Biochemist: A phenylalanine touched by two binder helices stands out on our target, a bacterial PIN domain-containing protein.

The target sequence is: MSGRYLLDTNAIINLLKDENASFKFKDKKGVYFVSIITEMELLSFKDITKQDKIKIKKFLPKSCIININKAIKDKTIELRKKKSIKLPDAVICATAMVKNLTLVSDDERLSKIKGLNIVALSDFVD

The starting minibinder, 66 residues long, is: MEEETIEEILEKMEELFEKLSEPSRQRYVLYFIYSLVLSRRVRRGERVDLSRARAFYREFKSAVSS

Structural biologist: Its second helix makes most of the contacts. All structures and outcomes here are computed, not measured.

Biochemist: Binder Phe32 touches target Lys55, Ile56, Phe59 and Leu60, while binder Arg52 hydrogen-bonds to the target backbone at Asp18, Glu19 and Ala21. Does histidine in place of Phe32, with glutamine in place of Arg52, favour binding or disfavour it?

Structural biologist: Disfavours it, by prediction. No reliable pose emerges; lost hydrophobic packing or lost hydrogen bonds could be responsible.

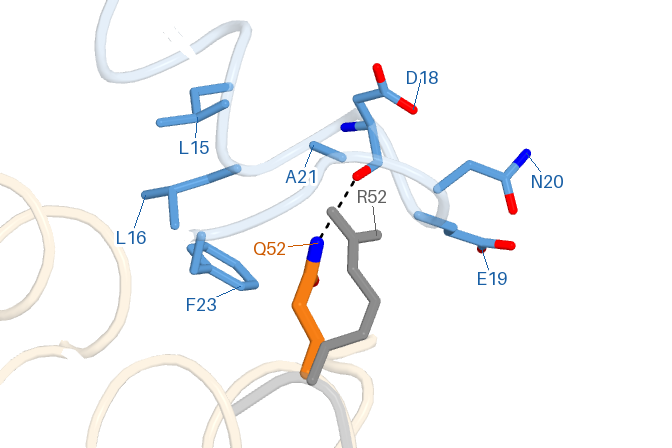
Glutamine (orange) in place of binder Arg52 (gray), near target Asp18, Glu19 and Ala21 (blue). Only one of the repeated predictions is pictured each time, with dashes for its possible hydrogen bonds; only those that persist from model to model count as bonds in the text.

Biochemist: Binder Ile33 touches target Ile12 and Leu42, and binder Arg43 forms a salt bridge with target Asp52. How does leucine in place of Ile33, with glutamate in place of Arg43, fare?

Structural biologist: Far worse in the model, with no dependable placement. Glutamate may repel that aspartate, though this design cannot separate the swaps.

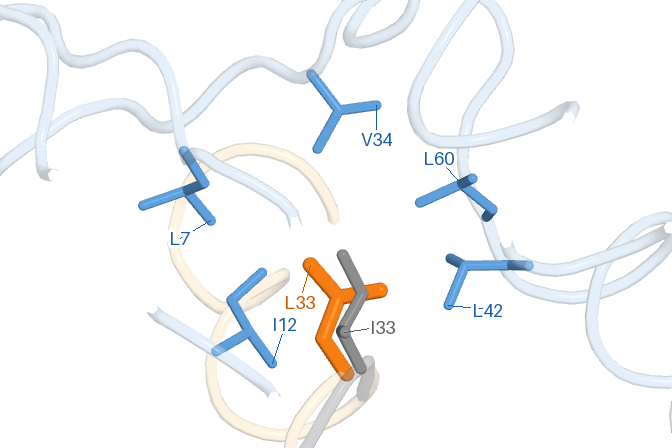
Leucine in place of binder Ile33, near target Ile12 and Leu42.

Biochemist: Binder Phe17 meets target Phe59, and binder Tyr34 meets target Leu16 and Phe23. Would leucine in place of Phe17, with tryptophan in place of Tyr34, destabilise the complex?

Structural biologist: Yes, it is likely destabilised. The pose is uncertain, so contacts cannot explain why.

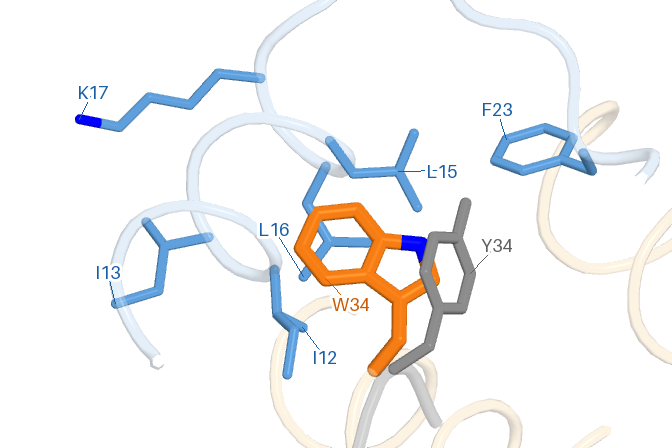
Tryptophan in place of binder Tyr34, overlaid on the parent pose near target Leu16 and Phe23.

Biochemist: Binder Leu36 touches target Leu42, Asp52 and Ile56. Does tyrosine in its place, with valine in place of Phe17, favour binding?

Structural biologist: It is predicted to, and this becomes the parent sequence for further swaps. Valine still touches target Phe59, while tyrosine keeps leucine's partners and adds target Phe45. Aromatic packing may help, but either swap could contribute.

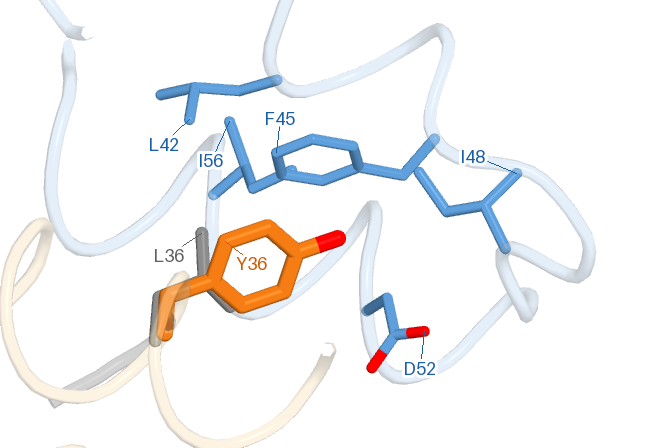
Tyrosine in place of binder Leu36, near target Phe45 and Asp52.

Biochemist: Binder Gln26 touches target Val31, Phe33 and Cys64, and hydrogen-bonds to the target backbone at Tyr32 and Ser63. How does serine in its place fare?

Structural biologist: Far worse, by prediction, and without a settled pose. Serine is probably too short to span those partners.

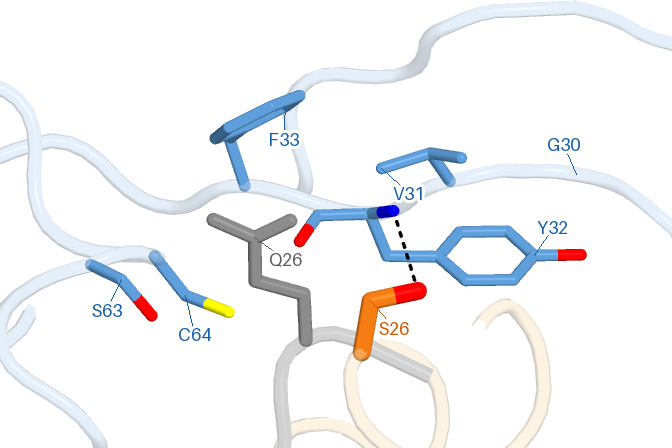
Serine in place of binder Gln26, near target Tyr32 and Ser63.

Biochemist: Binder Ile33 now touches only target Ile12, and binder Tyr57 has no steady partner on the target. Would leucine in place of each destabilise the complex?

Structural biologist: No, it is likely stabilised, and both swaps are kept. Binder Leu33 reaches target Leu7, Ile12 and Leu42, perhaps fitting that hydrophobic patch better, while binder Leu57 makes no lasting contact. This suggests glutamate caused the earlier setback involving Leu33.

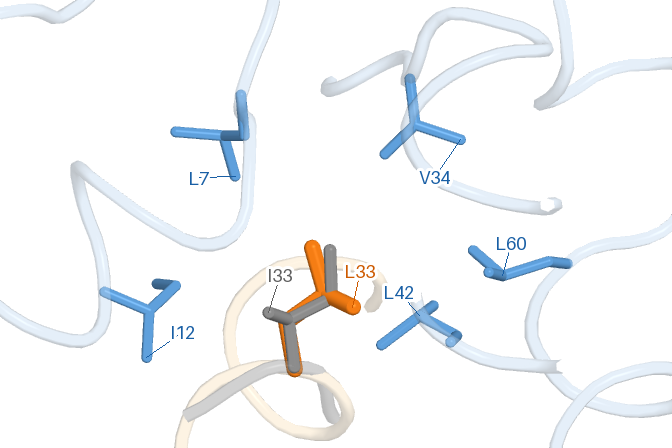
Leucine in place of binder Ile33, near target Leu7, Ile12 and Leu42.

Biochemist: Binder Val17 touches target Phe59; binder Arg25 touches target Pro61 and hydrogen-bonds to target Lys58's backbone. Does glutamine in place of Val17, with phenylalanine in place of Arg25, favour binding?

Structural biologist: It strongly disfavours predicted binding, leaving the pose unresolved. Glutamine may be too polar there, and phenylalanine's side chain cannot make arginine's hydrogen bond.

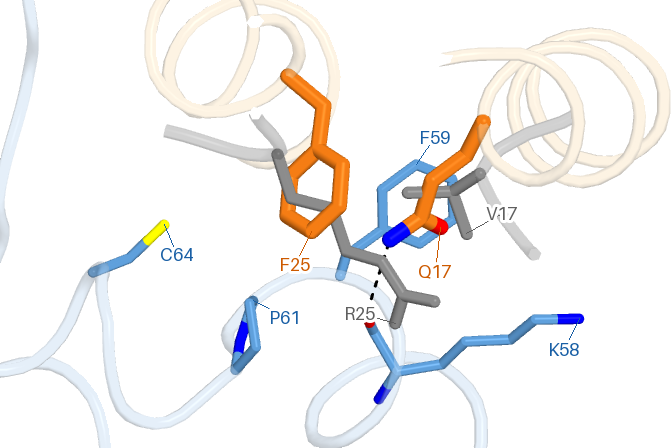
Glutamine and phenylalanine in place of binder Val17 and Arg25, near target Lys58, Phe59 and Pro61.

Biochemist: Binder Val37 rests against target Ile12 and Leu16. How does phenylalanine in its place fare?

Structural biologist: Better in the model, so it joins the parent sequence. The ring touches target Thr9, Ile12, Ile13, Leu42 and Phe45, probably filling a largely hydrophobic hollow that valine cannot.

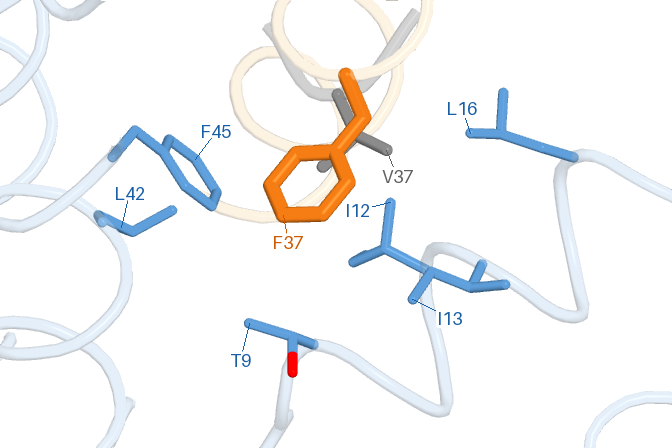
Phenylalanine in place of binder Val37, near target Ile12, Ile13 and Phe45.

Biochemist: Would phenylalanine in place of binder Arg25 alone, still bonded to target Lys58, destabilise the complex?

Structural biologist: Yes, likely severely. No trustworthy pose results, but this isolated swap suggests arginine's backbone hydrogen bond matters.

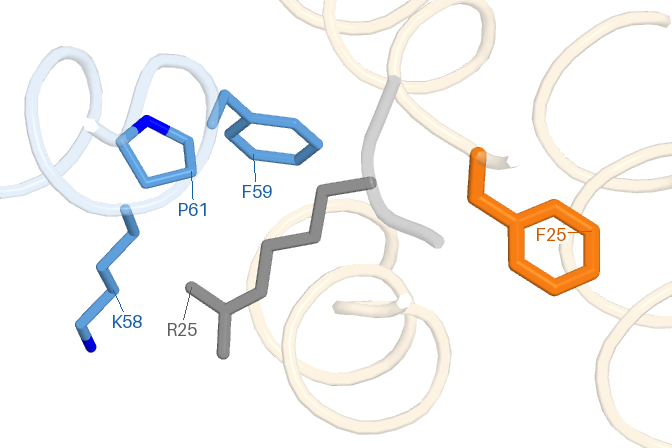
Phenylalanine in place of binder Arg25, overlaid on the parent pose near target Lys58 and Pro61.

Biochemist: Binder Val29 touches target Tyr32, Leu60 and Cys64, and binder Leu38 touches target Leu16. Does threonine in place of Val29, with alanine in place of Leu38, favour binding?

Structural biologist: It strongly disfavours computed binding. Threonine hydrogen-bonds to target Phe59's backbone but retains only Leu60 of valine's partners, and alanine loses steady contact. The bond probably cannot repay the lost packing.

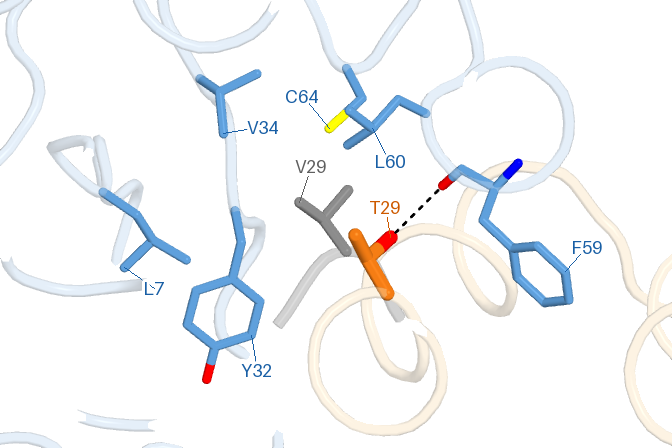
Threonine in place of binder Val29, near target Phe59 and Leu60.

Biochemist: Binder Leu10 lies against target Lys55. How does asparagine in its place fare, with phenylalanine in place of Leu38, beside target Leu16?

Structural biologist: Far worse, by prediction, with no clear placement. Asparagine may sacrifice packing, or the ring may crowd its neighbours.

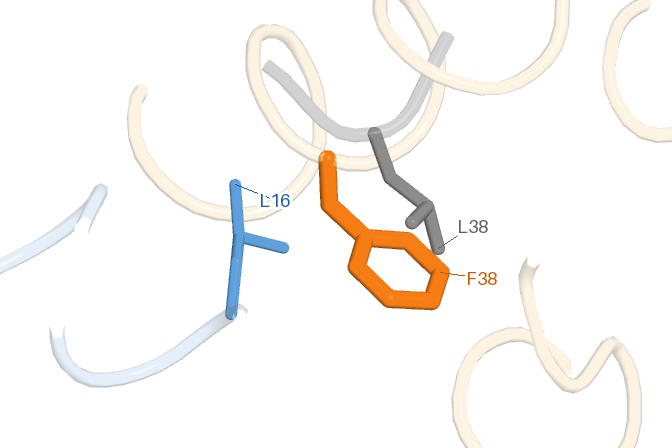
Phenylalanine in place of binder Leu38, overlaid on the parent pose near target Leu16.

Biochemist: Binder Gln26 has the same partners as before. Would serine in its place destabilise the current parent's complex?

Structural biologist: Yes, likely by a lot. Only the backbone-to-backbone bond with target Tyr32 survives there, suggesting glutamine's side-chain contacts are important.

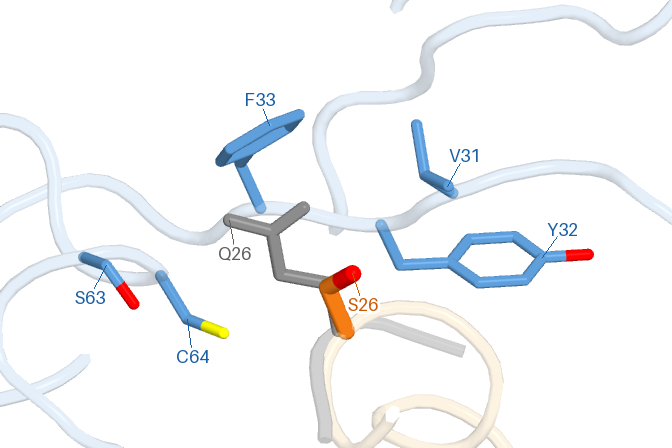
Serine in place of binder Gln26, near target Tyr32, Phe33 and Ser63.

Biochemist: Binder Glu14 forms a salt bridge with target Lys58, and binder Tyr36 now hydrogen-bonds to target Asp52. Does isoleucine in place of Glu14, with tryptophan in place of Tyr36, favour binding?

Structural biologist: Disfavours it, in the model. Tryptophan keeps tyrosine's contacts, and isoleucine touches target Lys55, Lys58 and Phe59. The cost may be the missing salt bridge, or binder Leu33 losing target Leu42, which tryptophan now touches.

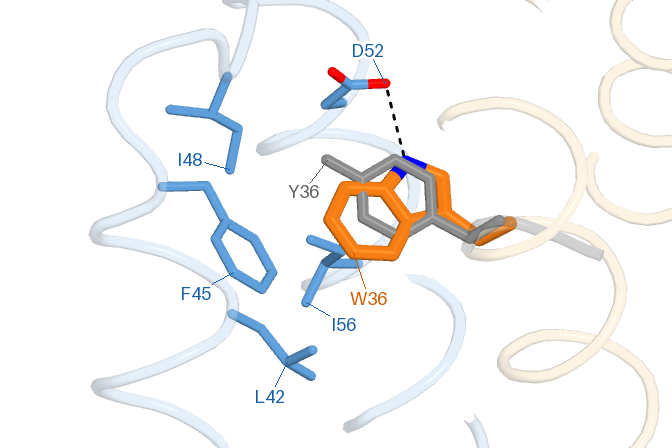
Tryptophan in place of binder Tyr36, near target Leu42 and Asp52.

Biochemist: Binder Leu33 touches target Ile12 and Leu42, and binder Phe56 touches target Phe23 and Phe25. How does methionine in place of Leu33, with valine in place of Phe56, fare?

Structural biologist: Far worse, as computed. Methionine keeps only target Ile12 and valine only target Phe23, so thinner packing at either spot could explain it.

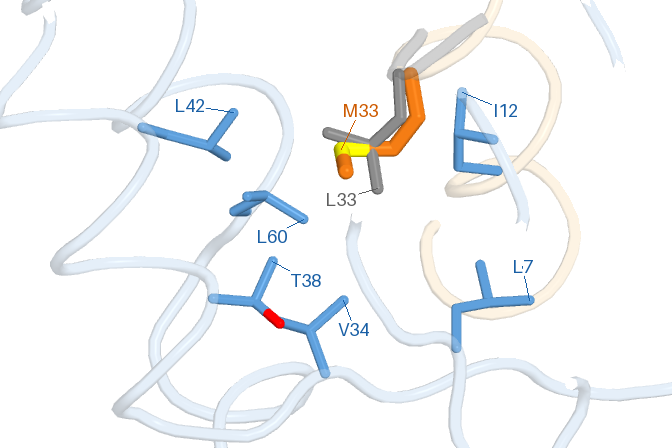
Methionine in place of binder Leu33, near target Ile12 and Leu42.

Biochemist: Would alanine in place of binder Phe56 alone, beside those two target phenylalanines, destabilise the complex?

Structural biologist: Yes, it is likely greatly destabilised. Alanine holds neither ring, which suggests this aromatic cluster anchors the binder's third helix.

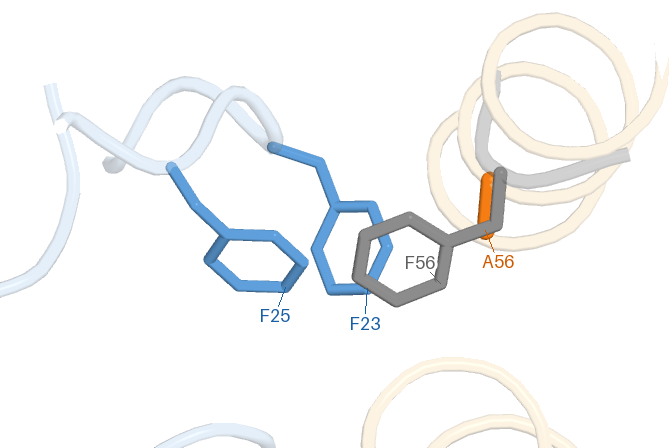
Alanine in place of binder Phe56, near target Phe23 and Phe25.

Biochemist: Binder Val17 rests on target Phe59, while binder Arg41 only grazes target Leu16. Does glycine in place of Val17, with leucine in place of Arg41, favour binding?

Structural biologist: It strongly disfavours modelled binding. Leucine's contact is also marginal, and glycine hardly reaches target Phe59. Glycine may also loosen the helix, though neither swap is isolated.

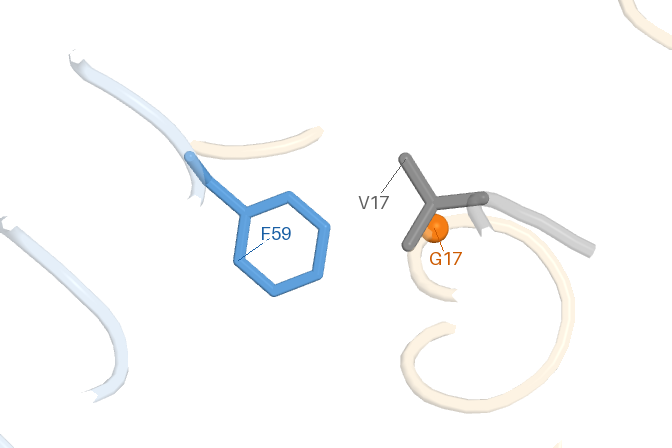
Glycine in place of binder Val17, near target Phe59, with the parent overlaid on the new pose.

Biochemist: Binder Glu14 pairs with target Lys58; binder Arg52 now bonds to target Leu15's backbone and touches target Ala21 and Phe23. How does glutamine in place of Glu14, with histidine in place of Arg52, fare?

Structural biologist: Far worse, by prediction. Glutamine touches target Lys55 and Lys58 without a salt bridge, and histidine retains only target Phe23. Either lost polar link could matter.

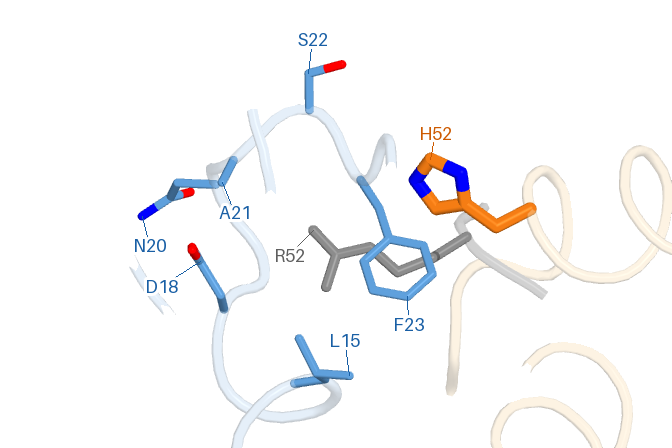
Histidine in place of binder Arg52, near target Leu15, Ala21 and Phe23.

Biochemist: Which design is best overall?

Structural biologist: The one carrying Val17, Leu33, Tyr36, Phe37 and Leu57. It is predicted to be far better than the start, with a confidently modelled interface.

Its sequence is: MEEETIEEILEKMEELVEKLSEPSRQRYVLYFLYSYFLSRRVRRGERVDLSRARAFLREFKSAVSS

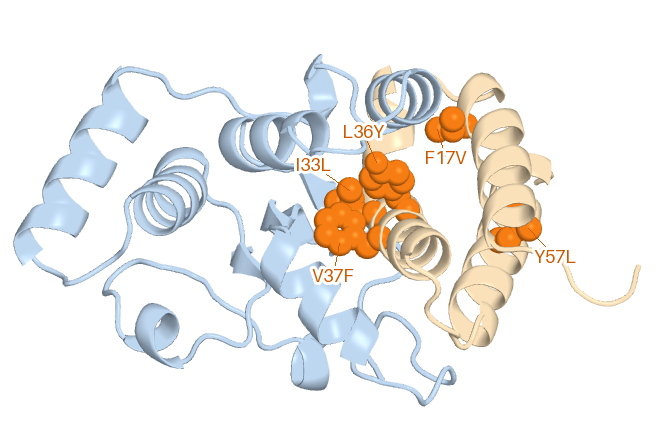
The final complex, with the target pale blue, the binder pale orange and changed side chains as orange spheres.

Biochemist: What does this target want from a binder?

Structural biologist: The predictions favour a hydrophobic face on the binder's second helix, with Phe37, the only gain shown by a lone swap, reaching target Ile12, Ile13 and Phe45. They also favour binder Phe56 against target Phe23 and Phe25, and long polar side chains, binder Arg25 and Gln26, bonding to target backbone.

Paired swaps give weaker support to the binder's aliphatic Val17, Val29 and Leu33, aromatic Phe32 and Tyr36, acidic Glu14, and basic Arg43 and Arg52. The predictions argue against shrinking binder Gln26 or Phe56, putting phenylalanine in place of Arg25 and, more tentatively, making hydrophobic contacts polar or placing an acid opposite target Asp52.